The target is a PilZ domain-containing protein from Pseudomonadota: MSASTSPGTSSFKTDDDTIESRRRPRRPAAGVVEVTDCMTDRTIGLLGNLSETGMLLIANVPLVDDALYQLRFRLDGTEPYRAPIEVGVHLLWQEHASASGQTWAGFRFINVPEAHRQRLRDWLSRSH

The starting binder is a nanobody, numbered sequentially rather than by an antibody scheme: QWQLVESGGGLVQAGGSLRLSCTASGFGLSDDVNGWYRQTAGNEREWVAFIIFNGQTVYADSVKGRFTISRDNAKNTVYLQMNSLKPEDTAVYYCATLITDLDDFGKGPLYWGQGTPVTVSS

Predicted complex (target, then binder):
Amino acid sequence: MSASTSPGTSSFKTDDDTIESRRRPRRPAAGVVEVTDCMTDRTIGLLGNLSETGMLLIANVPLVDDALYQLRFRLDGTEPYRAPIEVGVHLLWQEHASASGQTWAGFRFINVPEAHRQRLRDWLSRSH
Amino acid sequence: QWQLVESGGGLVQAGGSLRLSCTASGFGLSDDVNGWYRQTAGNEREWVAFIIFNGQTVYADSVKGRFTISRDNAKNTVYLQMNSLKPEDTAVYYCATLITDLDDFGKGPLYWGQGTPVTVSS
């Protein structure tokens, strides 16, 4: 079963997976998901990728290796009456992309309230 | 033999356009993060544009409205369309991509191209 470990597994989306050839609307060019540190109330970066088990952050502040964070973000734009999704995360790695402050960081989820986990699941099933 | 191959740089007059390409070989580009950076002589590298999951794009203020990043998965290529070029856009442009390896967010190498120089003359 060597093919099950090849690059391009189900964690990578391709046009073939969305062959619905239907005119899937383009997302707005400025539609980004900001990520906030719950402990400081500061935005620490942009969501680079998301799955049921983790997230990639494009960070603009220094992160502490191997640390735990409580993070929050909103999917699908501005719903001011809906609580943001909150996740407890473990910083697995970070890599500095430039001296001007961009860092790519990978987190594993360690604590996601079940209601928020279901919202993540629902969003992930629709976004492709 | 995984690599990123950049192309499309050159000399262009102010007000002109260039399209940079970054083609991956040996691996498939993902829907994750692909980006362009640039560096002028004697200065630190600065970010220019990213394309992130679900196709959203982010631009540095200095290029917003003039540059467009895009990705063509069938050609395994990320593009930077640069319009209305100014002399201050003169730099070596680098593409970068993160390859997520064996689990959803395990560390993979951050890959950089070798750079393609762009010179904008007045």

The site centres on the target's strands. The binder's Val33, Phe50 and Leu98 cover a hydrophobic patch formed by target Leu56, Ile58, Trp93 and Trp104. Its CDR2 loop lies along target Leu46 to Asn49, while CDR3 reaches target Glu95. All structures and binding outcomes here are computed, not measured. Each step mutates the best design so far, called the reference, and the contacts given for a binder residue are always with target residues.

The first step changes phenylalanine 53 to isoleucine, glutamine 56 to arginine and glycine 106 to serine. Phe53 rests on Leu47 to Asn49 and Trp123, Gln56 hydrogen-bonds to the Gly31 and Val32 backbone, and Gly106 grazes Trp93. Predicted affinity decreases sharply. No reliable pose emerges, so contacts cannot explain the loss.

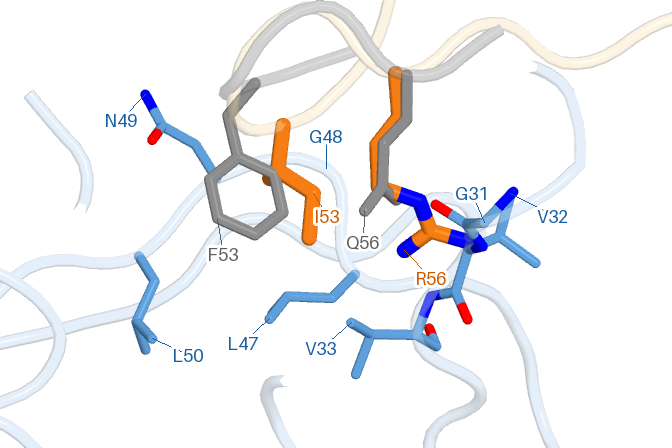
Phenylalanine 53 to isoleucine and glutamine 56 to arginine near target Gly31 and Gly48, with old side chains gray, new ones orange and target residues blue. These views use one predicted model apiece and draw its polar contacts as dashes; the text follows the consensus of the predictions, so the two can differ.

Next, phenylalanine 53 to isoleucine comes with asparagine 54 to alanine, aspartate 104 to threonine and lysine 107 to serine. Asn54 brushes Trp123, Asp104 has no steady partner, and Lys107 lies against Trp93 and forms a salt bridge with Glu95. This is a much poorer predicted binder, and it cannot be placed with confidence.

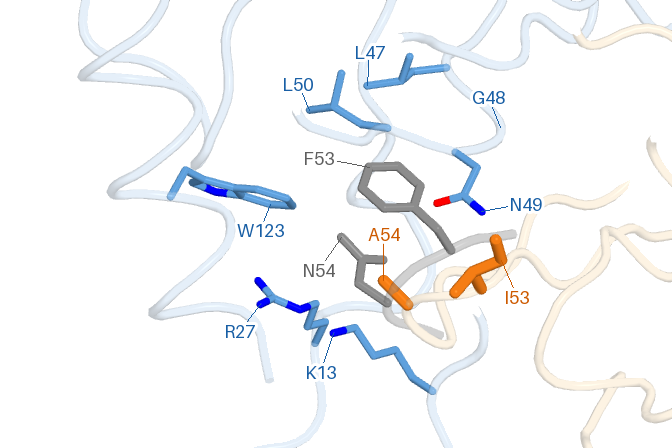
Phenylalanine 53 to isoleucine and asparagine 54 to alanine, overlaid near target Asn49 and Trp123.

Step three changes aspartate 32 to histidine, asparagine 54 to tyrosine, threonine 100 to glutamate and phenylalanine 105 to glutamine. Asp32 skims Asn49, Asn54 skims Trp123, Phe105 just reaches Gly54 and Leu92, and Thr100 makes no lasting contact. Predicted affinity falls steeply, leaving no dependable pose. Lightly engaged residues may still matter, perhaps by shaping loops.

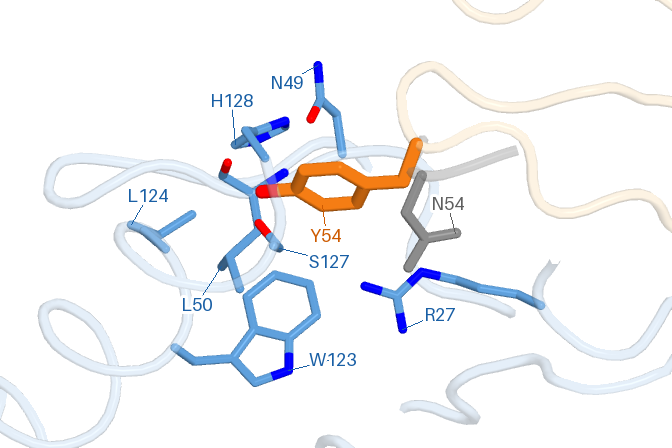
Asparagine 54 to tyrosine, overlaid near target Trp123 and Ser127.

Asparagine 54 to tyrosine returns with aspartate 101 to phenylalanine and aspartate 104 to tyrosine. Neither aspartate holds a target contact. The variant is a far poorer predicted binder. Its placement is uncertain, though three new aromatic rings could be hard to accommodate.

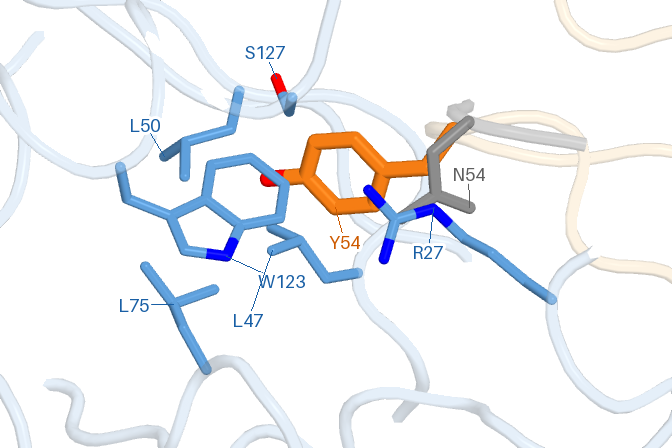
Asparagine 54 to tyrosine, overlaid near target Leu75 and Trp123.

Step five changes isoleucine 52 to leucine, glutamine 56 to histidine and phenylalanine 105 to arginine. Ile52 sits on Gly48, Gln56 bonds to Gly31 and Val32, and Phe105 is peripheral. Predicted affinity is about unchanged, and the reference stays. Leu52 and Arg105 touch only lightly, and His56 bonds to the Ala30 backbone. New hydrogen bonds from binder Asn54 and Leu110 may offset the loss of Lys107's salt bridge.

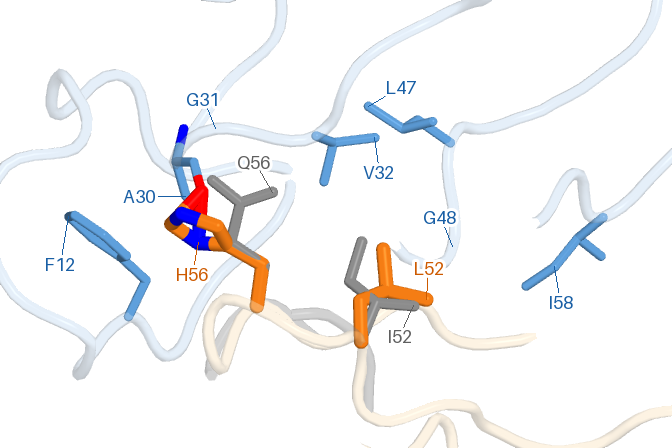
Glutamine 56 to histidine and isoleucine 52 to leucine near target Ala30, Gly31 and Gly48.

The next mutations are aspartate 31 to glutamate, threonine 97 to phenylalanine, leucine 102 to tyrosine and aspartate 104 to serine. Of these residues, only Thr97 meets the target, faintly, at Trp104. A large decrease in predicted affinity follows, with no trustworthy pose to explain it.

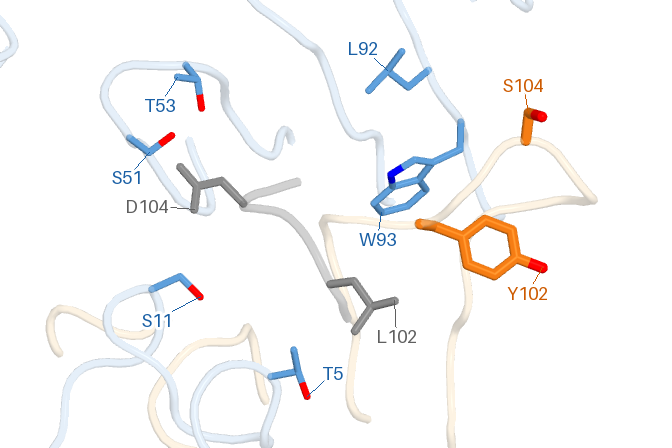
Leucine 102 to tyrosine and aspartate 104 to serine, overlaid near target Ser51 and Trp93.

Step seven combines isoleucine 52 to leucine, phenylalanine 53 to isoleucine and phenylalanine 105 to leucine. The first two residues press on Gly48, and the third grazes Gly54 and Leu92. The result is a much poorer predicted binder with no settled pose. All three stay hydrophobic, which suggests that shape matters too.

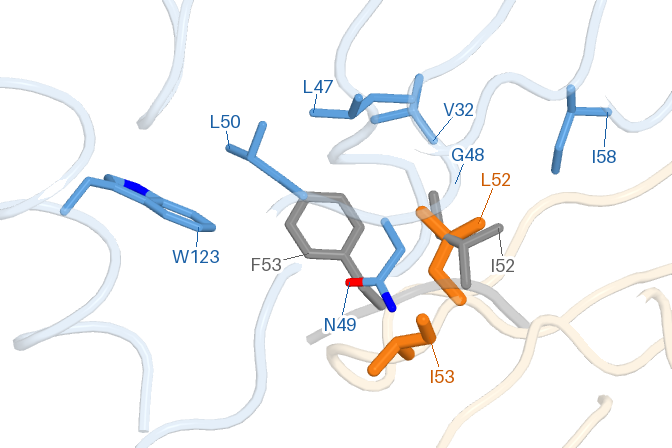
Phenylalanine 53 to isoleucine and isoleucine 52 to leucine, overlaid near target Gly48 and Ile58.

Step eight changes asparagine 54 to tyrosine, phenylalanine 105 to leucine and lysine 107 to isoleucine, replacing two light contacts and the partner of target Glu95. Predicted affinity decreases greatly, and the pose is unresolved. Binder Tyr54 has now accompanied three large losses, though never alone.

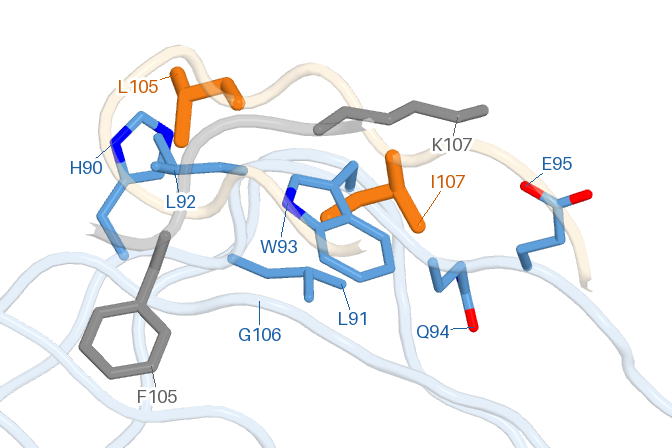
Phenylalanine 105 to leucine and lysine 107 to isoleucine, overlaid near target Leu92, Trp93 and Glu95.

Step nine joins glutamine 56 to arginine and glycine 106 to serine with leucine 98 to methionine. Leu98 nestles against Leu56, Trp93 and Trp104. This is a better predicted binder and becomes the reference. In a shifted pose, Arg56 bonds to the Leu75 backbone, Met98 covers both tryptophans, and Ser106 brushes Leu92 and Trp93. Binder Phe53 gains target Val33 and Leu75, and Leu102's backbone bonds to Ser51. Flexible methionine may ease this reseating, but its effect is not isolated.

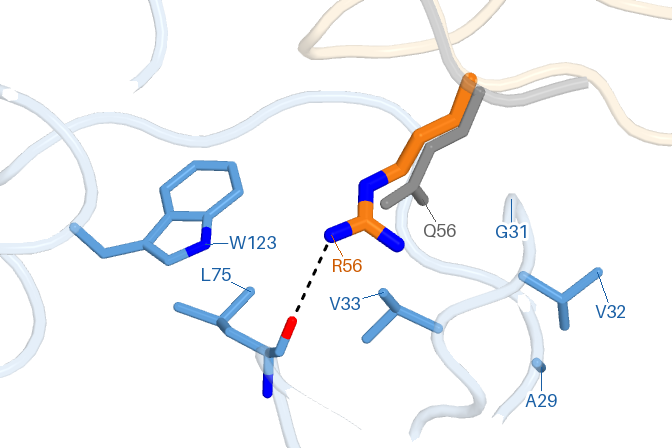
Glutamine 56 to arginine near target Gly31, Val32 and Leu75.

On this reference come methionine 98 to isoleucine, threonine 100 to valine and lysine 107 to isoleucine. All three residues touch Trp93, Thr100 only lightly, and Lys107 still pairs with Glu95. Predicted affinity drops sharply. No reliable pose is found, but side chains that branch near the backbone may fit poorly here.

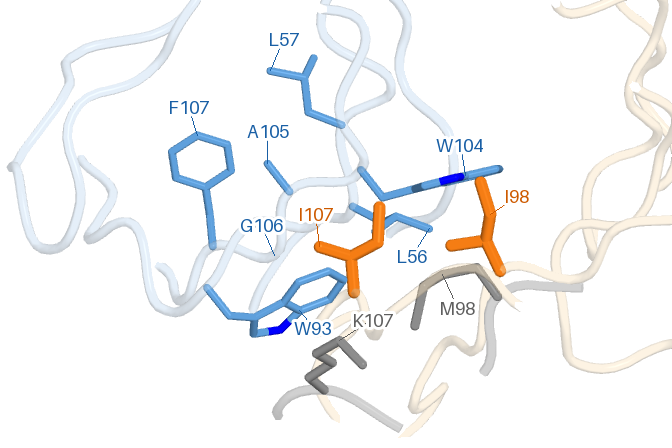
Lysine 107 to isoleucine and methionine 98 to isoleucine, overlaid near target Trp93 and Trp104.

Step eleven changes phenylalanine 53 to isoleucine, asparagine 54 to glycine, glycine 55 to aspartate and lysine 107 to serine. Phe53 and Asn54 both lean on Trp123, Gly55 is free, and Lys107 holds Glu95. The variant is a poorer predicted binder. As the pose shifts, Ile53 keeps the backbone bond to Gly48 but loses target Val33 and Leu75, and the other new residues find no steady partner. CDR3 also loses its backbone bonds to target Thr53, which may contribute.

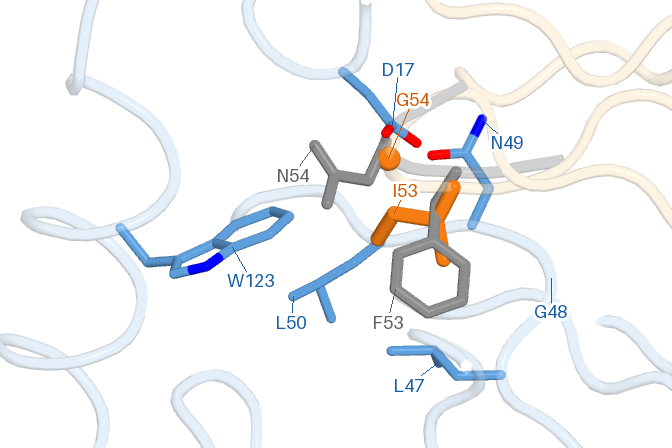
Phenylalanine 53 to isoleucine and asparagine 54 to glycine near target Gly48 and Trp123.

Next come phenylalanine 50 to tyrosine, valine 58 to phenylalanine, methionine 98 to asparagine and phenylalanine 105 to histidine. Phe50 and Met98 share Trp104, and Val58 touches Val32. In this reference Phe105 is well seated, against Asn49 to Ser51 and Gly54 to Leu56. Predicted affinity decreases steeply, without a credible pose. Adding polar groups to hydrophobic contacts is a plausible cause, since burying them costs their bonds to water.

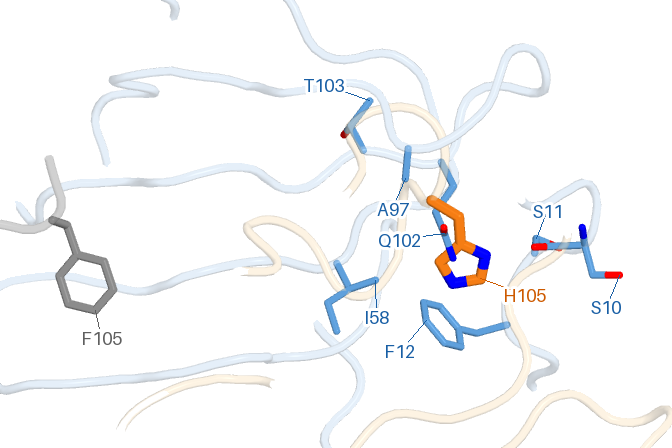
Phenylalanine 105 to histidine in an overlay with target Ser10, Ser11 and Phe12.

Step thirteen changes leucine 102 to lysine, phenylalanine 105 to valine, lysine 107 to arginine and leucine 110 to histidine. Leu102's backbone bonds to Ser51 and Thr53, Phe105 fills its niche, Lys107 pairs with Glu95, and Leu110 skims Glu95 and Trp104. It yields a far poorer predicted binder that cannot be confidently placed. Valine may be too small to replace the ring.

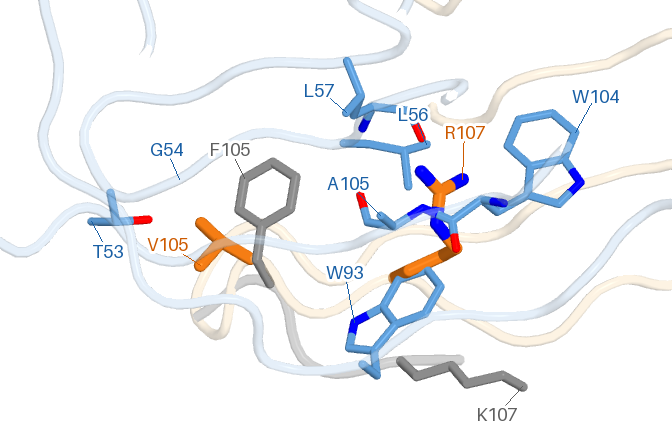
Phenylalanine 105 to valine and lysine 107 to arginine, overlaid near target Gly54, Leu56 and Trp93.

Step fourteen changes valine 58 to alanine, lysine 107 to serine and proline 109 to histidine. Val58 rests on Val32 and Lys107 on Trp93 and Glu95, while Pro109 has no stable contact. Predicted affinity increases, and this becomes the reference. The pose shifts, Ala58 and Ser107 touch only faintly, and His109 hydrogen-bonds to Glu95, possibly standing in for the salt bridge. Binder Tyr37 gains Gln102, and Asp103 takes over Leu102's backbone bond to Ser51.

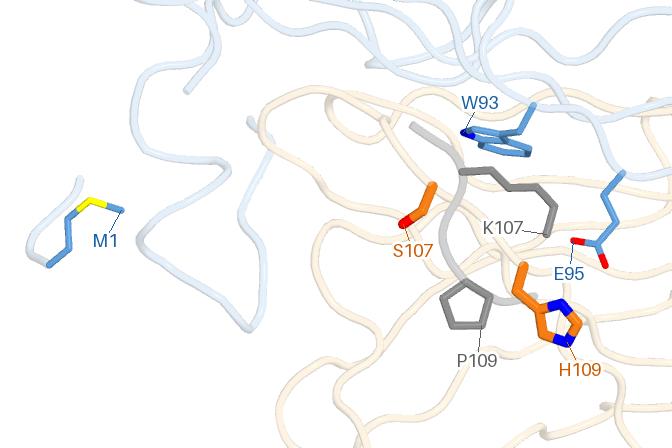
Lysine 107 to serine and proline 109 to histidine near target Trp93 and Glu95.

The following step changes aspartate 32 to tyrosine, phenylalanine 53 to isoleucine, asparagine 54 to alanine and aspartate 101 to asparagine. The aspartates lack steady partners, whereas Phe53 has broad contacts and shares Trp123 with Asn54. The variant is a better predicted binder and is carried forward. After another shift, Ile53 rests only on Asn49, Ala54 grazes His128, and Tyr32 and Asn101 remain free. These thinner contacts do not explain the gain.

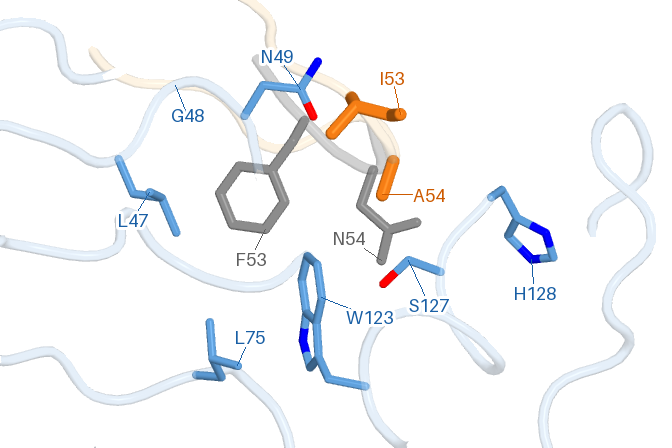
Phenylalanine 53 to isoleucine and asparagine 54 to alanine near target Asn49, Trp123 and His128.

Step sixteen changes glycine 28 to isoleucine, alanine 54 to glycine, methionine 98 to leucine and serine 106 to glycine. Gly28 has no steady contact, Ala54 and Ser106 have slight ones, and Met98 spans Leu56, Trp93 and Trp104. Predicted affinity decreases greatly, and no clear pose remains. Leucine may suit the shifted interface less well, or two new glycines may loosen the loops.

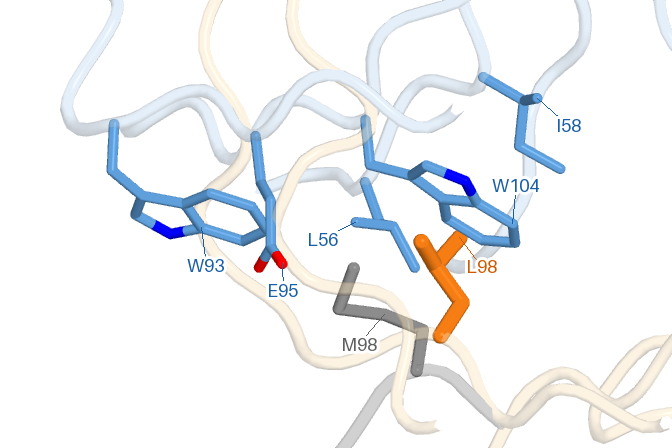
Methionine 98 to leucine, overlaid near target Leu56, Trp93 and Trp104.

Step seventeen changes threonine 100 to isoleucine, aspartate 104 to tyrosine and phenylalanine 105 to tyrosine. Thr100 now lies on Leu56 and Trp93, Asp104 skims the turn around Thr53, and Phe105 occupies its niche. This is a much poorer predicted binder. With no reliable pose, crowding by the larger side chains is only a guess.

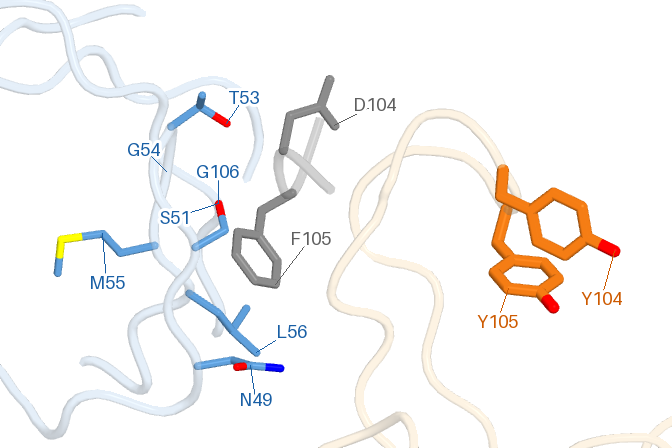
Phenylalanine 105 to tyrosine and aspartate 104 to tyrosine, overlaid near target Ser51, Gly54 and Leu56.

The best design comes from step fifteen, retains the mutations of steps nine and fourteen, and is a far better predicted binder than the start: QWQLVESGGGLVQAGGSLRLSCTASGFGLSDYVNGWYRQTAGNEREWVAFIIIAGRTAYADSVKGRFTISRDNAKNTVYLQMNSLKPEDTAVYYCATMITNLDDFSSGHLYWGQGTPVTVSS

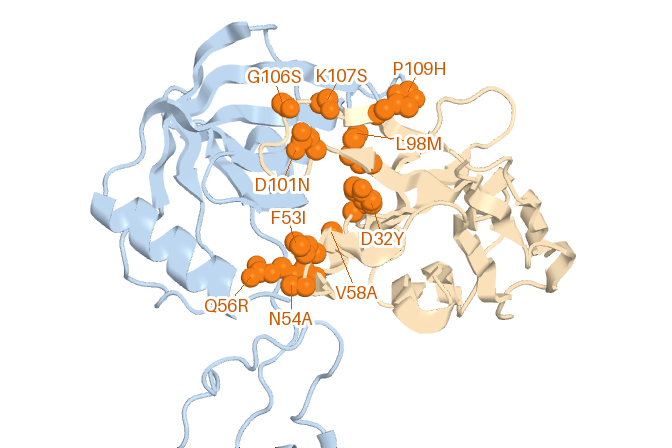
The final complex, with the target pale blue, the binder pale orange and side chains that differ from the start as orange spheres.

In this confidently modelled interface, the predictions favor hydrophobic cover for target Leu56, Ile58, Trp93 and Trp104, supplied by binder Val33, Phe50 and flexible Met98, with help from Thr100. They also favor a phenyl ring at binder position 105, tucked against target Asn49 to Ser51 and Gly54 to Leu56. Around that core they favor polar partners: binder Arg56 in a salt bridge with Asp76, Tyr37 bonded to Gln102 and Trp104, His109 and the Leu110 backbone to Glu95, and the Asp103 backbone to Ser51 and Thr53.

The predictions disfavor combinations that put tyrosine at binder position 54, replace Met98, or replace Phe105 once it is seated. Binder Ile53 and Ser107 appear in both gains and losses, so they need to be judged in context. Because every step changes several residues, these preferences are inferences from combinations.